# Side-chain swaps in a nanobody against a RelE/ParE family toxin

Our target was a bacterial type II toxin-antitoxin system RelE/ParE family toxin.

Target sequence: MNRRRVVFSPEAQADLLDLYEWIADAASPETAMAYIARVEQFISGFEIGAERGGRRDDVRPGLRTIGFERRLTIAFVVGEDVTILRVFYGGRNWEGALGSH

Starting nanobody, numbered sequentially along its chain: QVQLVESGGGLVQAGGSLRLSCAASGSILRPLIWGWYRQAPGKQREVVATSTSRRSTNYADSVKGRFTISRDNDKNTVDLQMNNLKPEDTADYYCRAEGLTDSGGLADYWGQGTQVTVSS

Predicted starting complex, target first:
């Protein structure tokens, strides 16, 4: 398996902050930090075996998506690096947000 | 490399105040989330306060109204103002930063801690 660096787009960074702030307000900062830590641990695994999840070239060339704990959809592309494009919560319309550009 | 260094801990009487500071040094760090944690003897480490890059703040219920987290992006520091201290606040206090490296990856850093003791 190839080892790749995992990098976050500016939009994925904002998605993580949105997720943190939502959970911290709805539950607690402890719950929010714990959840973000699990998300980051899951995504860090993409360094090895990044060719995972479902291919969605119909939405955007090269796009892959994978679910996390049935709550998140992680959208990413695999190249020299693994680039995390977005982290969508729940039933958000991620397909519209990632349509071909 | 980023190193986090806490300062400002010490001994204080109940009802008193302390200001903890955490400075990041070394490589450029762009924190998304700063946090202060504490650990009392025999207890698990717990979140005390957090501040995001959008300046959203959150506090543990036990410290709301008494503690204030603030950050200074120019100095690359985060502070915890602790007022009306109680013996129950006695703990080692740790700074944590989650942020981006220059290459765009995520990194998670912890300080070595500073001791706060509140006497009755």
């Amino acid at each position: 398996m190839n080892r790749r660096r995992v990098v976050f787009s500016p939009e994925a960074q904002a998605d993580l902050l949105d997720l943190y702030e939502w959970i911290a307000d709805a539950a607690s900062p402890e719950t929010a930090m714990a959840y973000i830590a699990r998300v980051e641990q899951f995504i860090s695994g993409f360094e090895i075996g990044a060719e995972r999840g479902g291919r969605r070239d119909d939405v955007r060339p090269g796009l892959r998506t994978i679910g996390f704990e049935r709550r998140l959809t992680i959208a990413f592309v695999v190249g020299e690096d693994v680039t995390i494009l977005r982290v969508f919560y729940g039933g958000r319309n991620w397909e519209g947000a990632l349509g071909s550009h | 490399q980023v190193q986090l260094v806490e300062s400002g801990g010490g001994l204080v009487q109940a009802g008193g105040s302390l200001r903890l500071s955490c400075a990041a040094s070394g490589s450029i760090l762009r924190p998304l989330i700063w946090g202060w944690y504490r650990q009392a003897p025999g207890k698990q480490r717990e979140v005390v306060a957090t501040s995001t890059s959008r300046r959203s703040t959150n506090y543990a219920d036990s410290v709301k109204g008494r503690f204030t987290i603030s950050r200074d992006n120019d100095k690359n520091t985060v502070d915890l103002q602790m007022n009306n201290l109680k013996p129950e606040d006695t703990a080692d206090y740790y700074c944590r930063a989650e942020g981006l490296t220059d290459s765009g990856g995520l990194a998670d850093y912890w300080g070595q801690g500073t001791q706060v003791t509140v006497s009755s």

Every structure and outcome here was computed rather than measured, with variants ranked by their predicted interfaces.

## T52V+L100F

We began with two nanobody loops. T52 in CDR2 lay against target L17 and Y20 and hydrogen-bonded to E21, while L100 in CDR3 touched target Q13.

With T52V+L100F, the variant ranked lower than the starting design, which remained the parent. No reliable pose emerged, so contacts could not explain the drop, although valine lacks the hydroxyl for that hydrogen bond.

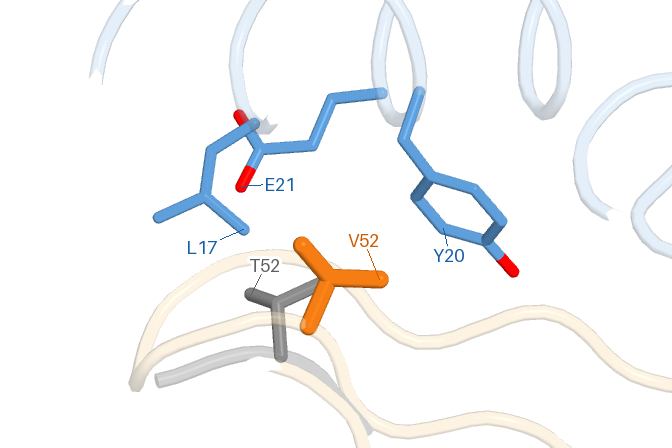
T52V overlaid on the parent's pose near target L17, Y20 and E21, with the old side chain gray, the new one orange and target residues blue. Here and below, any dashes link polar atoms that lie close in one sampled model; the text follows the consensus of the predictions, so the two can differ.

## E98F+L100F

Next, L100F, beside target Q13, was paired with E98F. The CDR3 glutamate had pressed against target E40, bringing two negative charges together.

This variant ranked far higher and became the parent. F98 rested on target M33, I36 and A37, and F100 reached target F8 as well as Q13. Trading repulsion for hydrophobic packing was a plausible reason, though neither swap was tested alone.

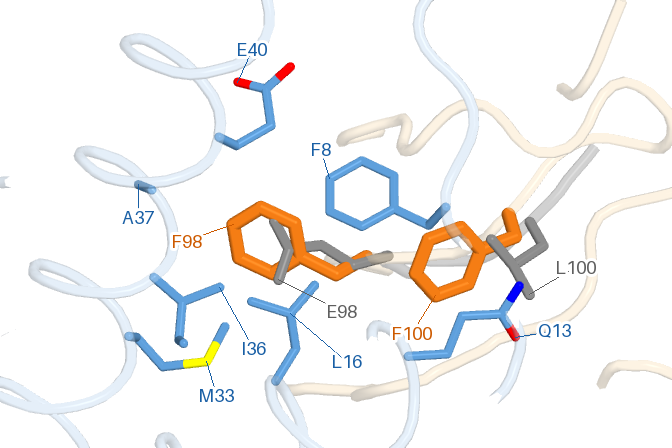
E98F+L100F with target F8, Q13, M33, I36, A37 and E40.

## T52L+S53V

Back in CDR2, T52L replaced the threonine bonded to target E21, and S53V replaced a serine that grazed target L17.

The pair ranked far lower. L52 still met target L17 and Y20, and V53 settled against L17, but the hydrogen bond was gone. Extra hydrophobic surface apparently could not replace it.

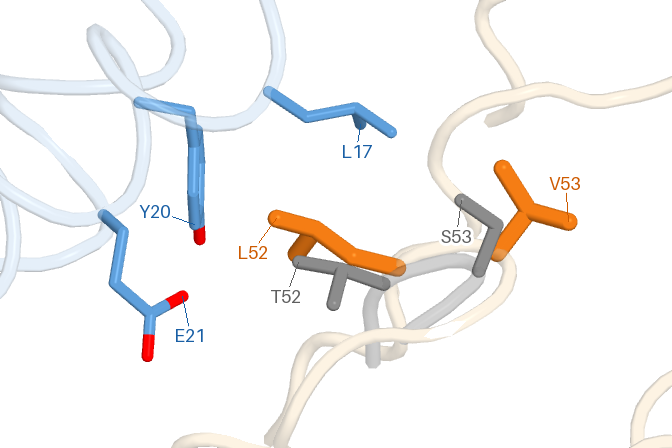
T52L+S53V with target L17, Y20 and E21.

## T52K+S56H

T52K+S56H changed two CDR2 residues that both contacted target E21. What would a lysine do near that acid?

The variant ranked far lower, with no dependable pose to inspect. Perhaps the larger side chains did not fit, whatever their charge.

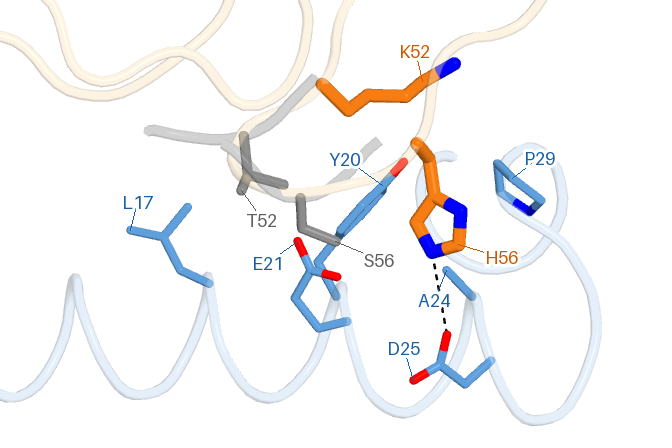
T52K+S56H with target L17, Y20, E21, A24, D25 and P29.

## I33M+R54S

I33M changed a CDR1 residue lying on target Y20 and M33. R54S removed a CDR2 arginine that leaned on target L17 and formed salt bridges with D18 and E21.

Together they ranked far lower. The new methionine kept both neighbors, and S54 touched target L17 and hydrogen-bonded to E21. Both salt bridges vanished, however, which seemed the likelier cost, and some packing elsewhere went too.

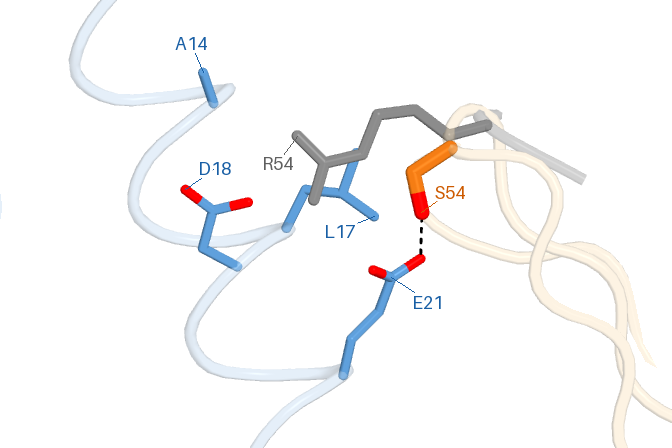
R54S with target A14, L17, D18 and E21.

## S103T

S103T added a methyl group to a CDR3 serine resting against target R5.

The ranking was essentially unchanged, and the parent stayed. T103 kept the same contact, suggesting the methyl had little to offer there. Meanwhile, nanobody F98 traded target M33 and A37 for E40.

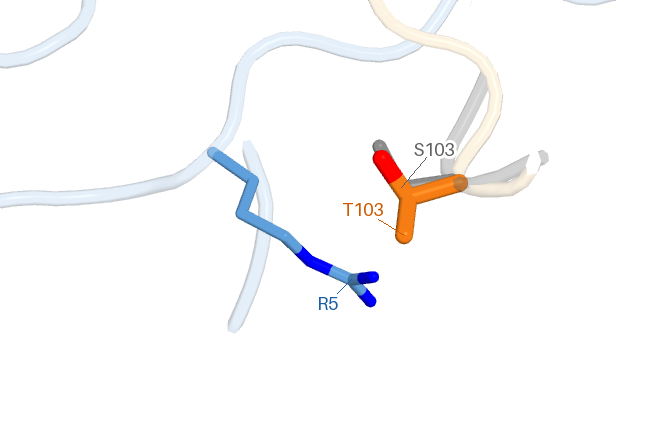
S103T with target R5.

## S56T

S56T made the same chemical change in CDR2, where the serine touched target E21.

This one ranked higher and was carried forward. T56 kept the contact and added a hydrogen bond to E21. Since serine also has a hydroxyl, threonine's branch may have helped by holding that group in position.

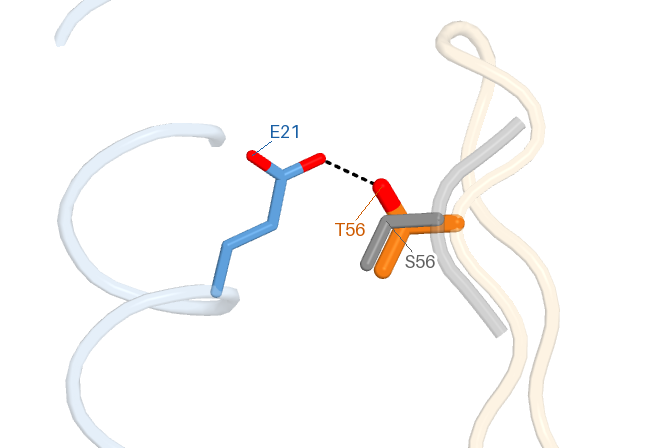
S56T with target E21.

## R54V+F98L

R54V replaced the arginine bridging target D18 and E21, while F98L replaced the ring covering target M33, I36 and A37.

The result ranked lower than the new parent. V54 retained only target L17, L98 retained only I36, and nanobody T52 lost its bond to E21. Lost charge pairing and reduced packing could each have contributed.

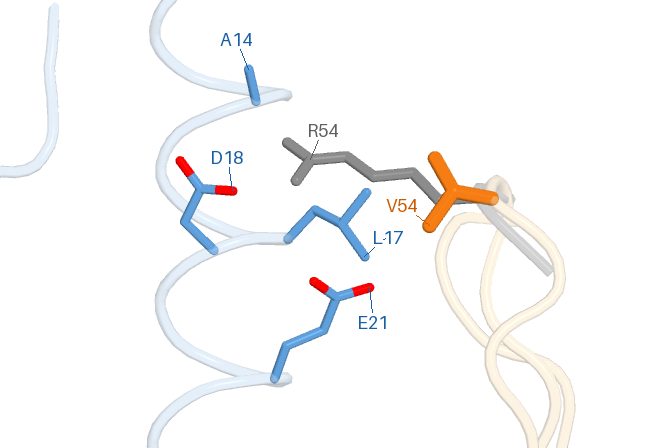
R54V with target A14, L17, D18 and E21.

## I33A+T52H

I33A shortened a side chain that now touched target Y20, M33 and I36. T52H put a ring where threonine met target L17, Y20 and E21.

This combination ranked far lower. A33 hardly reached the target, and H52 bonded to target Y20 and touched P29 but left L17 and E21. A new salt bridge from nanobody R55 to target D25 apparently could not offset those losses.

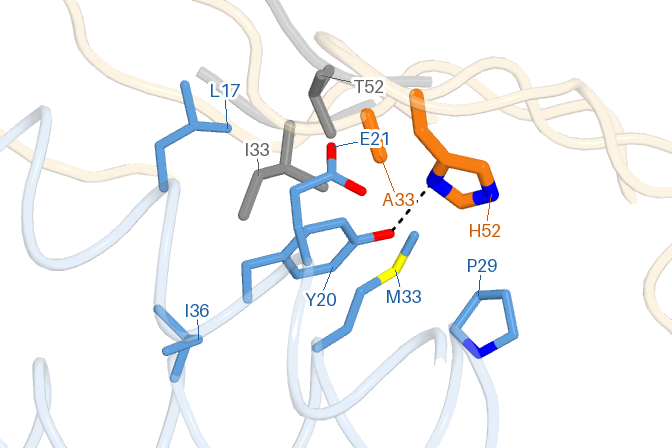
I33A+T52H with target L17, Y20, E21, P29, M33 and I36.

## R54K

R54K kept the positive charge at the position that paired with target D18 and E21 and lay along L17.

Lysine ranked lower. It held on to L17 and D18 but lost the bridge to E21, and several contacts elsewhere slipped. This lone swap suggested that arginine's broad, forked tip served two acids better than lysine's single amine.

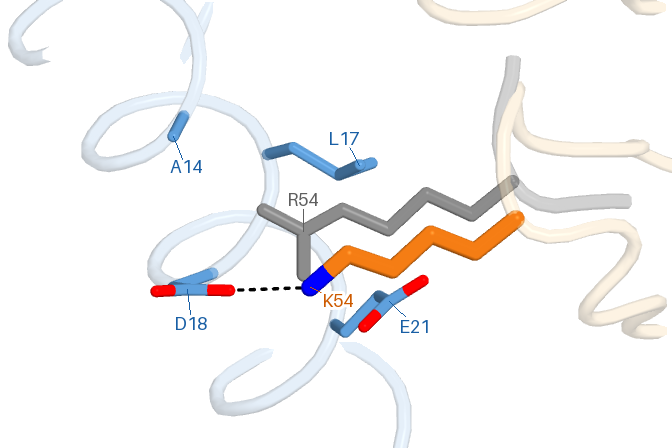
R54K with target A14, L17, D18 and E21.

## F100L+A107G

In CDR3, F100L restored leucine where phenylalanine touched target F8 and Q13, and A107G trimmed a residue that only brushed target E40.

The variant ranked higher and took over as parent. L100 touched just Q13, and G107 remained marginal. In CDR1, L32 moved from target L16 and L17 to Q13, while I33 picked up L17. Those contacts did not clearly explain the gain; glycine may have let the loop relax.

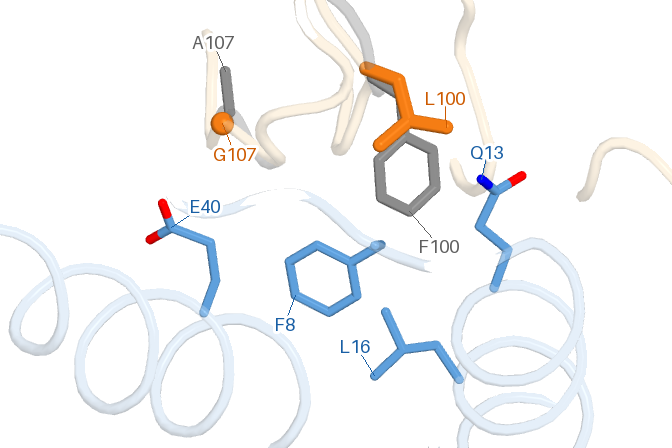
F100L+A107G with target F8, Q13, L16 and E40.

## T50S+D108Y

T50S changed a CDR2 residue that hydrogen-bonded to target Y20 and touched M33. D108Y removed a CDR3 acid sitting close to target E40, another pair of like charges.

Far lower was where this variant ranked. S50 kept the bond but lost M33. Y108 landed on target M33 and A37, the very contacts nanobody F98 lost, so the rings may have competed for one patch. The missing threonine methyl could also have mattered.

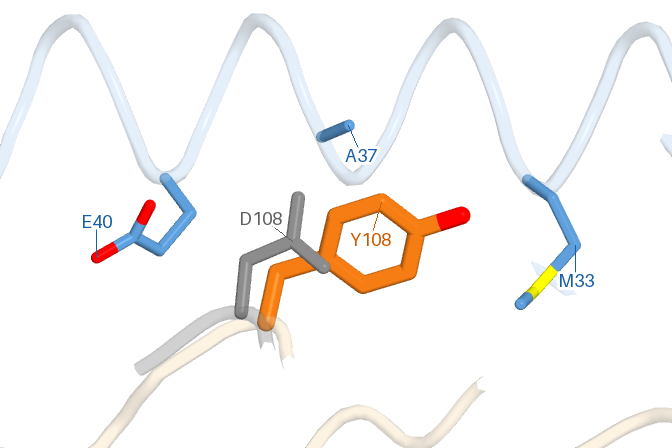
D108Y with target M33, A37 and E40.

## F98M+G107Y

F98M put a flexible chain in place of the ring on target M33, I36 and A37. G107Y enlarged the glycine skimming target E40.

These swaps ranked lower. M98 kept M33 and I36 but missed A37, and Y107 found no lasting partner. Either thinner packing or an altered loop shape might have been responsible.

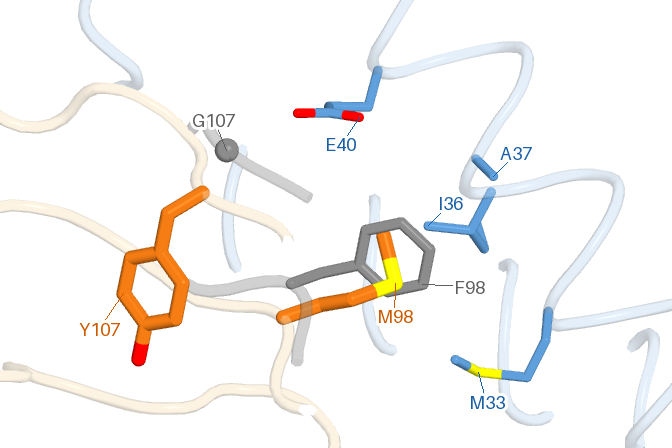
F98M+G107Y with target M33, I36, A37 and E40.

## S53L+G107Y

G107Y, near target E40, then came with S53L, at the CDR2 serine on the fringe of target L17.

Again the variant ranked lower. Neither larger residue gained a firm contact. As in the previous variant, nanobody I33 lost target L17 and I36, hinting that the shared tyrosine disturbed the fit indirectly.

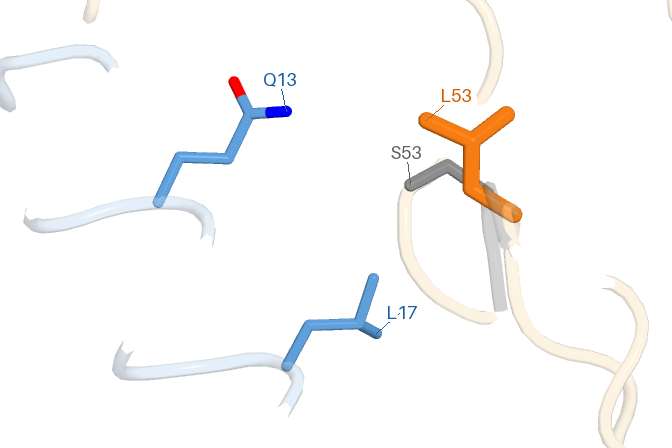
S53L with target Q13 and L17.

## T50R+G105H

T50R placed a long, charged chain where threonine met target Y20 and M33. G105H added a ring where CDR3 passed lightly over target V6 and V7.

The pair ranked far lower and yielded no trustworthy pose. Crowding at either site was possible, but we had no contacts to confirm it.

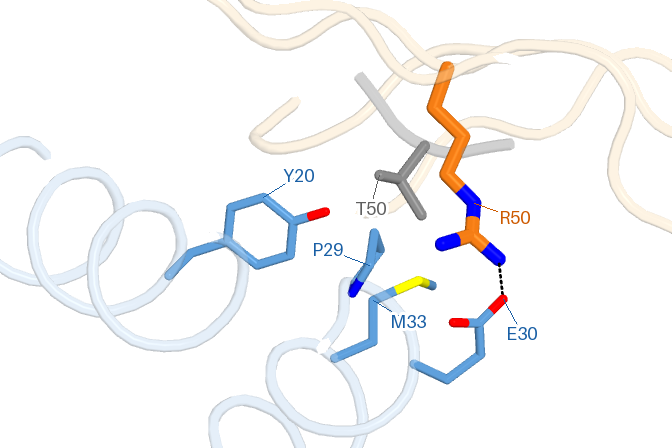
T50R with target Y20, P29, E30 and M33.

## L32F+T56S

L32F enlarged the CDR1 leucine on target Q13, and T56S returned the threonine bonded to target E21 to serine.

This variant ranked lower, leaving the parent in place. F32 reached target Q13, L16 and L17, but S56 lost the hydrogen bond. Given the earlier result for S56T alone, the reversal was the likelier cause.

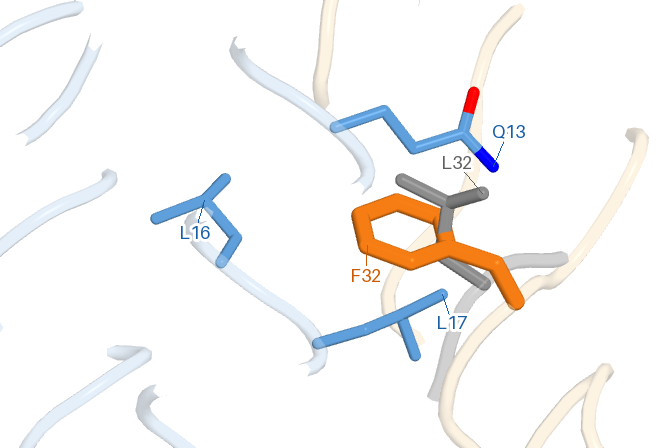
L32F with target Q13, L16 and L17.

## S56T+E98F+A107G

The best design came from the F100L+A107G variant and carried three net swaps, S56T+E98F+A107G. It ranked far higher than the start, with a confidently predicted interface.

Final sequence: QVQLVESGGGLVQAGGSLRLSCAASGSILRPLIWGWYRQAPGKQREVVATSTSRRTTNYADSVKGRFTISRDNDKNTVDLQMNNLKPEDTADYYCRAFGLTDSGGLGDYWGQGTQVTVSS

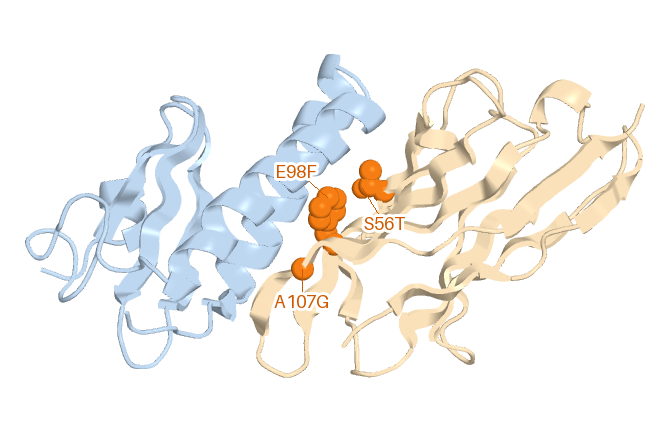
The final complex, with the target pale blue, the nanobody pale orange and side chains differing from the start as orange spheres.

So what did this target want from a binder? Around target D18 and E21, the predictions favored arginine at nanobody position 54 to bridge both acids, with threonines at 52 and 56 to hydrogen-bond to E21. Around target Y20 and M33, they favored keeping the nanobody's compact T50 and hydrophobic I33.

In CDR3, the favored designs had phenylalanine rather than an acid at 98, covering target M33, I36 and A37. Leucine sufficed at 100, position 107 stayed small, and G104 kept a backbone hydrogen bond to target F8.

The predictions argued against replacing nanobody R54, removing the hydroxyl at 52, or adding bulk at 50, 52, 107 or 108, though most of that evidence came from paired swaps. Extra hydrophobic contact did not rescue variants that gave up a polar link to target E21.